Minibinder variants against a Methanobrevibacter 4Fe-4S binding protein

The surface covered by this 85-residue minibinder spans two short helices and adjoining loops of a 4Fe-4S binding protein from Methanobrevibacter sp. The helices present hydrophobic side chains bordered by glutamates, while the loops offer a proline, a histidine and exposed backbone. The binder meets this surface with helices 4 and 5.

Target sequence: MLQILVDEDKCTGCGECYEICPKAAKIWKVDRVAHILDLRYCHVCTLCAMECPEQCIKIIRPGQEG

Starting binder sequence: PDELRMLFKELANVTGVSSELVIKLYEAVANGDEKEGRRLIKEIAKSGKEIAKTVAKHTFTLSKQARENPDEARENLRNVIMAYQ

Co-folded model of the target and the binder:
């Protein structure tokens, strides 16, 4: 299954992942750190991981679990 | 042909953002002019619509990715377009 992992120790809660996501309100909640809500809406564009200034977001596609 | 240019046009069309400005932003960043790219993000965002700034950020980030990994940028851009449909 698709996973998006946020390293909460690195996350500053800056909200860049929310700002760049086409489905932000369905997928993200950002308070002190970023939280995943519902990945059924995610089209796997990977922009959140690319925009994260702390590099704290990892996207694991189905079949890449290890 | 420049498939990324066509895909950025499609992104602008499906989101209602100026295709002229989105293409200018893509071309600036593709040529390495990130300062002009950041200026164009601000210009696009002047409409006051949150979607306009978001689409400008998509364009900047994916155009920068395309300089080193164009195949990955095309796939990601297709996925962004699908998210808005």

All structures and binding outcomes here are computed, not measured. Each variant carries script-chosen substitutions in the incumbent, the best binder so far, which is initially the starting design.

The substitution p.Asn79Asp alters a helix 5 residue that hydrogen-bonds to the backbone of target His43 and Val44 and rests against His43 and Cys45. When you put it into the binder, predicted affinity falls. Asp79 touches target Val44 and Cys45 but makes neither hydrogen bond. A negative charge probably sits poorly beside this loop's backbone carbonyls.

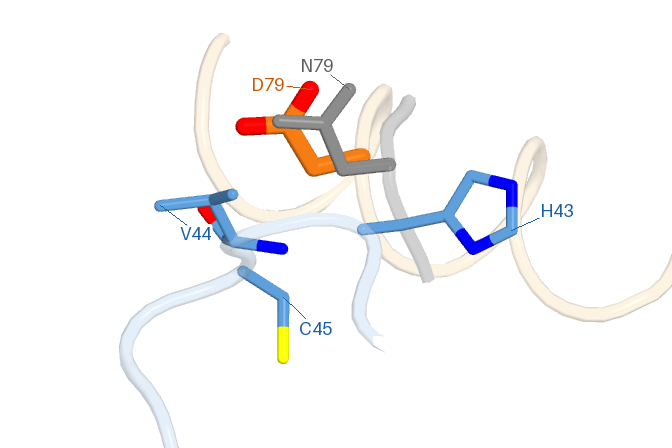
The p.Asn79Asp site, with the old side chain in gray, the new one in orange, and target His43, Val44 and Cys45 in blue. These views use one predicted model apiece and draw its polar contacts as dashes; the description keeps to bonds found in a majority of the models.

One variant combines p.Glu50Trp, at a helix 4 position with no lasting target contact, and p.Tyr84Ile, which replaces a ring lying against target Pro22. The pair seems to diminish predicted affinity sharply. No reliable bound arrangement emerges. Losing the ring against proline may matter, but neither substitution is isolated.

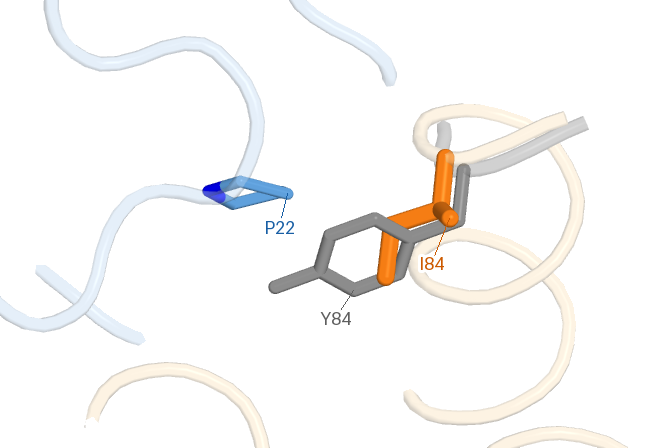
The p.Tyr84Ile site with target Pro22.

In helix 4, p.Lys57Pro accompanies p.Gln65Ala. The lysine forms a salt bridge with target Glu16 and touches Ile20, while the glutamine meets target Met50. With the incumbent as the baseline, the pair greatly lowers predicted affinity. The binder cannot be placed with confidence. Proline removes the charge and may distort the helix, although the alanine could also contribute.

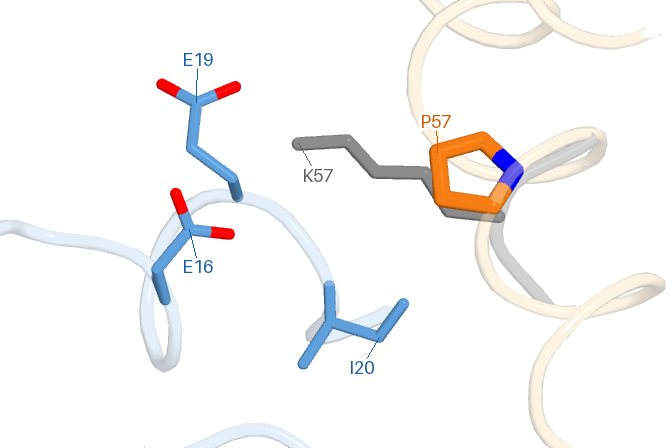
The p.Lys57Pro site, laid onto the earlier design's pose, with target Glu16, Glu19 and Ile20.

In helix 5, p.Asn76Met replaces an amide that touches target Cys45 and hydrogen-bonds to Thr46. When you introduce it, modelled affinity falls. Met76 reaches target Leu47 and Met50 instead. Binder Lys57 gains a salt bridge to target Glu19, and binder Asn79 loses its packing against target His43. The longer side chain may shift the binder's seating on the loop.

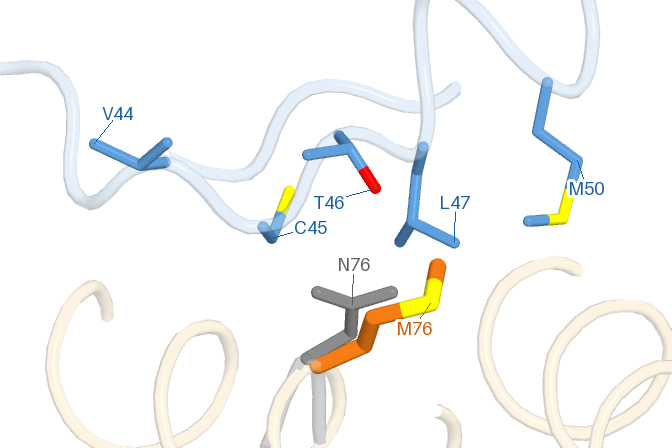
The p.Asn76Met site with target Cys45, Thr46, Leu47 and Met50.

The substitutions p.Ala30Met and p.Ile41Thr lie in helices 2 and 3, where neither original residue consistently touches the target. Together they seem to enhance predicted affinity, and this variant becomes the incumbent. Neither new residue engages the target, though binder Thr61 now touches target Ile20. An indirect effect on helix packing is possible, but the contacts do not establish a cause or separate the two.

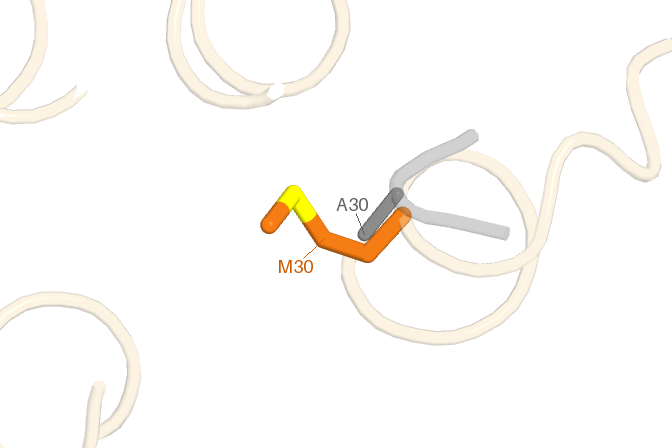
The p.Ala30Met site, with no target residue near enough to draw.

The substitution p.Thr61Asn changes a helix 4 residue nestled among target Ile20, Leu47, Met50 and Glu51, with a hydrogen bond to Glu51. Against the incumbent, it lowers computed affinity steeply. No dependable complex results. Asparagine lacks threonine's methyl group and is probably too polar for this largely hydrophobic spot.

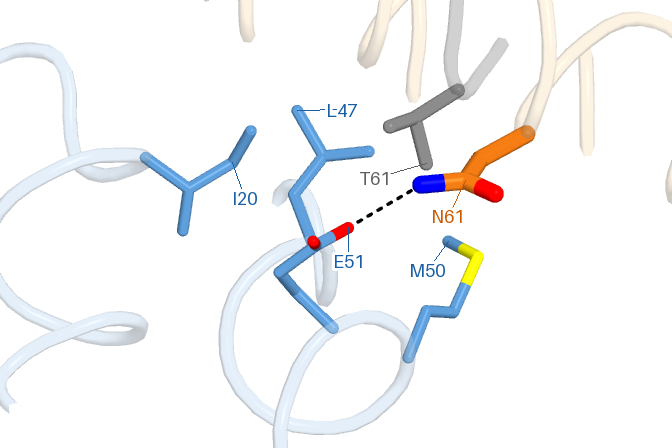
The p.Thr61Asn site with target Ile20, Leu47, Met50 and Glu51.

With p.Lys57Val, the lysine that meets target Glu16 and Ile20 changes on its own. When you put valine here, predicted affinity falls a long way. Val57 touches target Ile20 and Glu51 but cannot form the salt bridge, and binder Thr61 loses contact with target Ile20. Hydrophobic contact apparently cannot replace lysine's charge and reach.

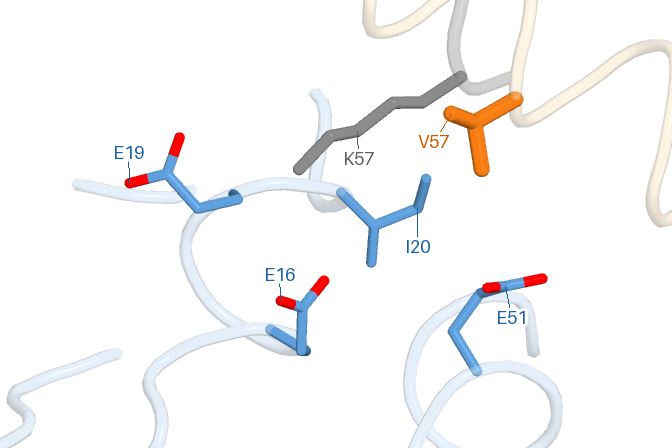
The p.Lys57Val site with target Glu16, Glu19, Ile20 and Glu51.

The substitution p.Thr61Tyr replaces the threonine lying among target Ile20, Leu47, Met50 and Glu51. It seems to diminish modelled affinity severely, and the binding geometry becomes uncertain. The ring is probably too large. Taken with the asparagine result, this suggests a site that needs both compactness and some hydrophobic character.

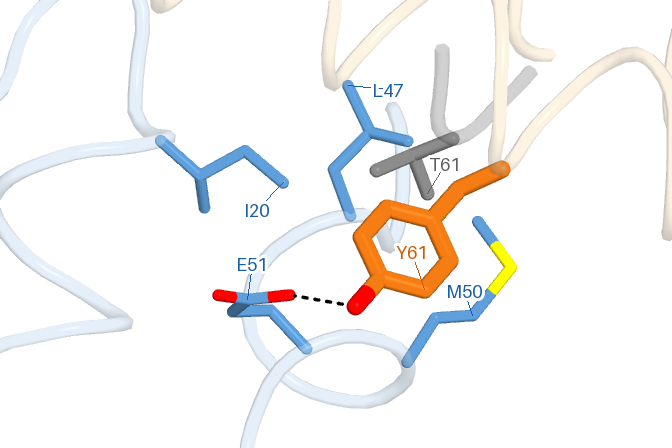
The p.Thr61Tyr site with target Ile20, Leu47, Met50 and Glu51.

Another variant pairs p.Asn76Val with p.Ala83Lys. The asparagine contacts target Cys45 and Thr46, while the alanine sits against target Pro22 and His43 and hydrogen-bonds through its backbone to Lys23. Relative to the incumbent, the pair greatly lowers predicted affinity. No trustworthy placement is found. Lysine may crowd the loops or repel target Lys23, and valine suits helices poorly, so either could be responsible.

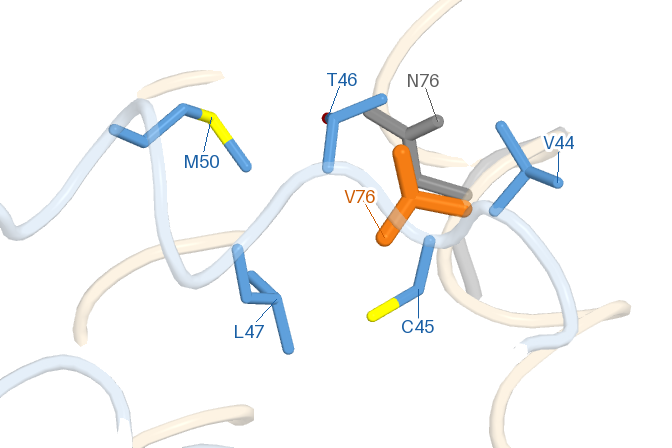
The p.Asn76Val site, laid onto the earlier design's pose, with target Cys45, Thr46, Leu47 and Met50.

The substitution p.Asn76Pro also replaces the amide beside target Cys45 and Thr46. When you make it, predicted affinity roughly holds, and the incumbent stays. Binder Pro76 and Leu62 both pick up contact with target Met50. The hydrogen bond to target Thr46 thus appears dispensable, perhaps because compact new packing compensates.

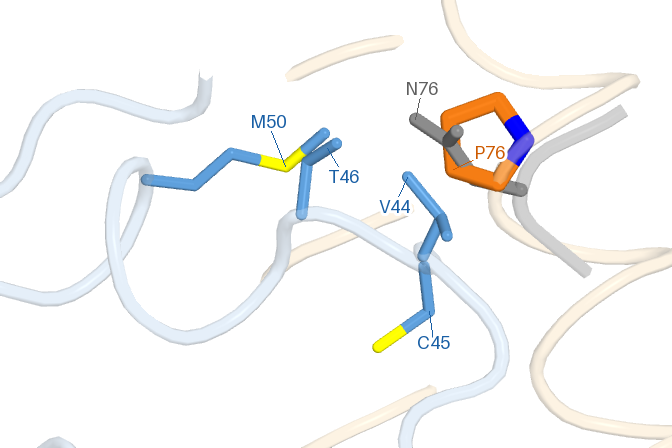
The p.Asn76Pro site with target Val44, Cys45, Thr46 and Met50.

In helix 4, p.His58Gln replaces a ring that hydrogen-bonds to the backbone of target Ile20 and touches Ile20, Pro22 and Leu47. It seems to enhance predicted affinity greatly and joins the incumbent. Gln58 keeps these contacts except Pro22. Binder Val80 trades target Leu47 for Pro22, and binder Thr54 regains a hydrogen bond to the backbone of target Glu19 seen in the starting design. The flexible amide may let both helices settle more favorably.

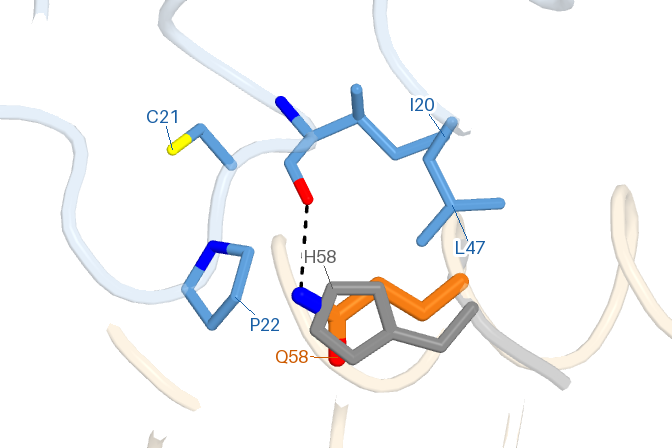
The p.His58Gln site with target Ile20, Cys21, Pro22 and Leu47.

The substitution p.Asn76Leu changes the residue that touches target Cys45 and hydrogen-bonds to Thr46. With the new incumbent as the baseline, it lowers expected affinity. Leu76 keeps only the Cys45 contact. Like methionine, and unlike proline, leucine may be too bulky to offset the lost bond with useful packing.

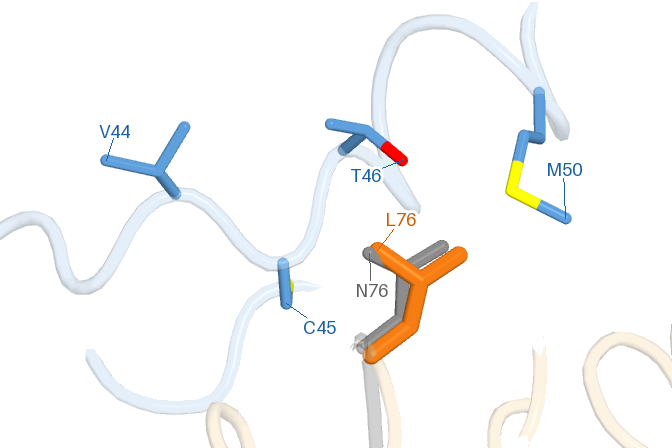
The p.Asn76Leu site with target Val44, Cys45, Thr46 and Met50.

In helix 5, p.Met82Gln alters a side chain that lies against target His43 in the incumbent. When you put it in, computed affinity holds about level, and methionine is retained. Gln82 makes the same contact, suggesting that this position tolerates a polar side chain of similar length.

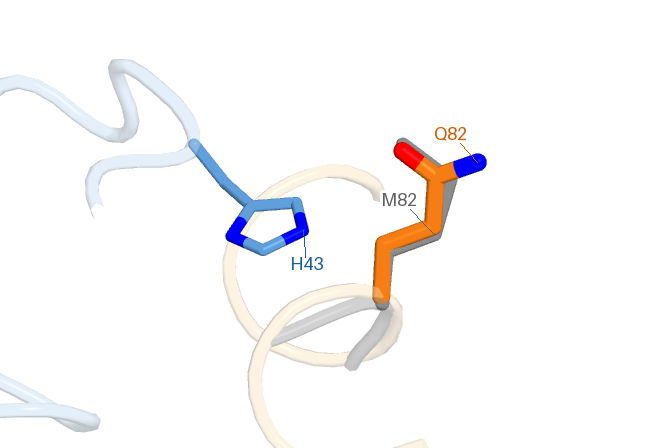
The p.Met82Gln site with target His43.

The substitutions p.Gln58Tyr and p.Val80Leu come together. The glutamine contacts target Ile20 and Leu47, and the valine touches target Pro22 and Cys45. The pair seems to leave predicted affinity intact and is not adopted. Both new residues keep those partners, including the hydrogen bond to the Ile20 backbone. Among other shifts, binder Asn76 gains a hydrogen bond to target Arg61, while binder Thr54 loses its bond to target Glu19. Gains and losses may cancel.

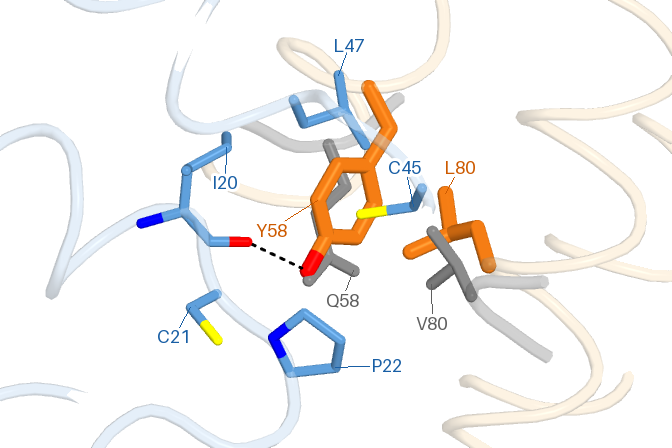
The p.Gln58Tyr and p.Val80Leu sites with target Ile20, Pro22, Cys45 and Leu47.

The pair p.Val80Ala and p.Ala83Glu changes the valine against target Pro22 and Cys45 and the alanine against target Pro22, Lys23 and His43. Compared with the incumbent, it sharply lowers modelled affinity. Ala80 loses target Pro22, while Glu83 adds packing against target Lys23 and Cys42 and hydrogen bonds to His43. Those extra contacts do not explain the drop. Burying a charge or losing the valine's packing might.

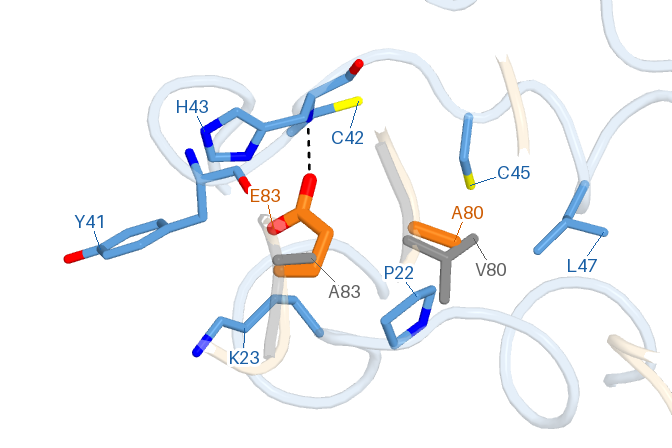
The p.Ala83Glu and p.Val80Ala sites with target Pro22, Lys23, Cys42, His43 and Cys45.

The substitution p.Asn79Gln lengthens the amide bonded to the backbone of target His43 and Val44. When you introduce it, predicted affinity holds, leaving the incumbent in place. Gln79 still touches target His43 and Cys45 without those bonds, and binder Ala83 gains packing against target Lys23. This suggests that aspartate's earlier penalty owes more to charge than to missing hydrogen bonds.

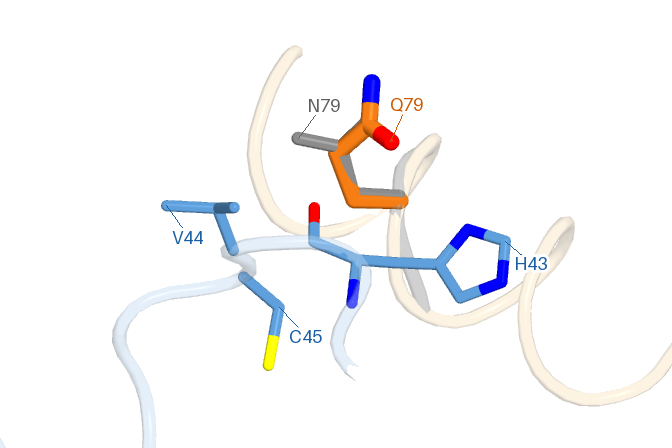
The p.Asn79Gln site with target His43, Val44 and Cys45.

In helix 4, p.Lys53Ser shortens a residue that only grazes target Glu19. It seems to leave computed affinity about the same and is not carried forward. Ser53 makes no persistent target contact, so this lysine probably contributes little.

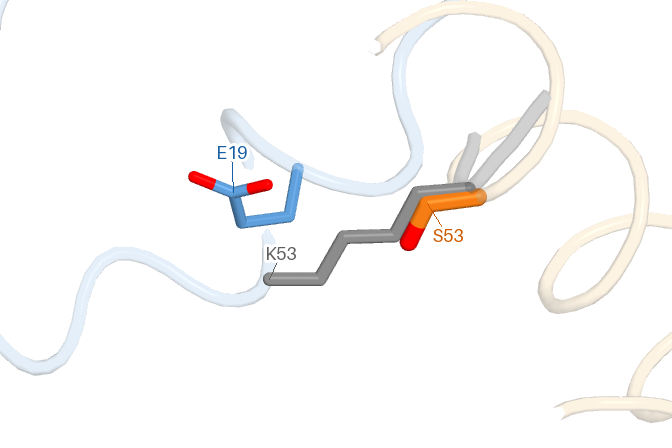
The p.Lys53Ser site with target Glu19.

The substitutions p.Lys57Asn and p.Tyr84Asn replace the lysine beside target Glu16 and Ile20 and the tyrosine on target Pro22. Against the incumbent, they greatly lower predicted affinity. The salt bridge is gone, and the two asparagines merely brush target Ile20 and Pro22, respectively. Both are probably too short, though their shares of the loss are unknown.

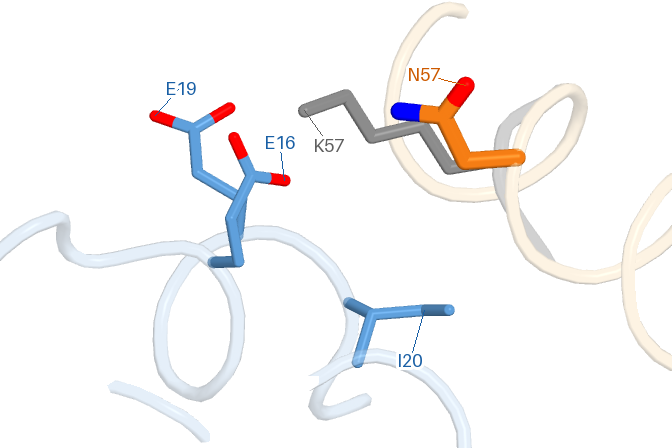
The p.Lys57Asn site with target Glu16, Glu19 and Ile20.

The pair p.Met30Ala and p.Gln58His restores two starting residues. The methionine has no stable target contact, and the glutamine meets target Ile20 and Leu47. When you make both substitutions, predicted affinity falls. His58 keeps the backbone hydrogen bond and regains target Pro22, which binder Val80 loses. This fits the earlier preference for glutamine over histidine, although position 30 may contribute.

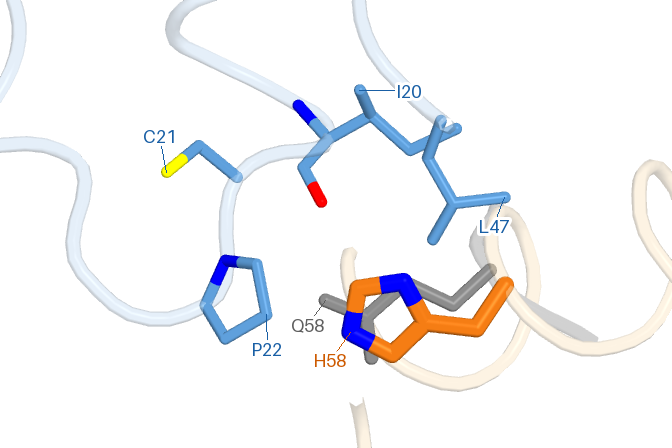
The p.Gln58His site with target Ile20, Cys21, Pro22 and Leu47.

The best design overall carries p.Ala30Met, p.Ile41Thr and p.His58Gln. Its interface is modelled with confidence, and its predicted affinity is far above that of the starting binder.

Final binder sequence: PDELRMLFKELANVTGVSSELVIKLYEAVMNGDEKEGRRLTKEIAKSGKEIAKTVAKQTFTLSKQARENPDEARENLRNVIMAYQ

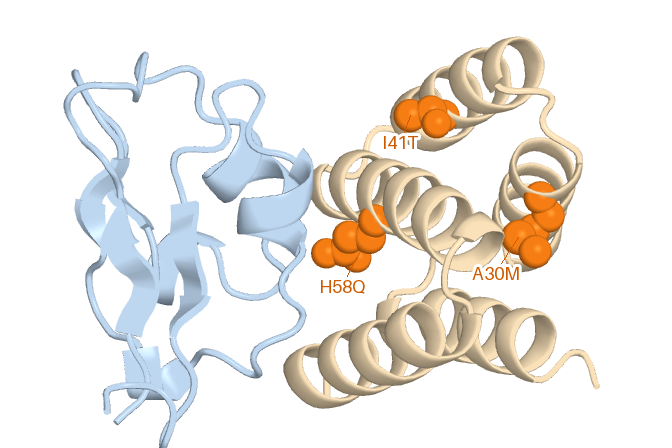
The whole final complex, with the target pale blue, the binder pale orange and side chains that differ from the start as orange spheres.

For this target, the predictions favor a helix 4 that covers target Ile20, Leu47 and Met50 while satisfying nearby polar groups. That means a long, positive Lys57 for target Glu16, a compact Thr61 that also bonds to target Glu51, and a hydrogen-bonding residue at 58 for the target Ile20 backbone. Glutamine outperforms histidine there, and tyrosine matches it when paired with binder Leu80. Along helix 5, they favor a neutral amide at 79, a hydrophobic residue at 80, and asparagine or proline at 76. Keeping the binder's small Ala83 and aromatic Tyr84 against target Pro22 is also favored, though that evidence comes only from paired substitutions.

Binder positions 53 and 82 tolerate the substitutions tried, and Met30 with Thr41 appears helpful away from the interface. The predictions disfavor removing the lysine at 57, asparagine or tyrosine at 61, bulky hydrophobic residues at 76, a negative charge at 79 and, less certainly, a long charged side chain at 83.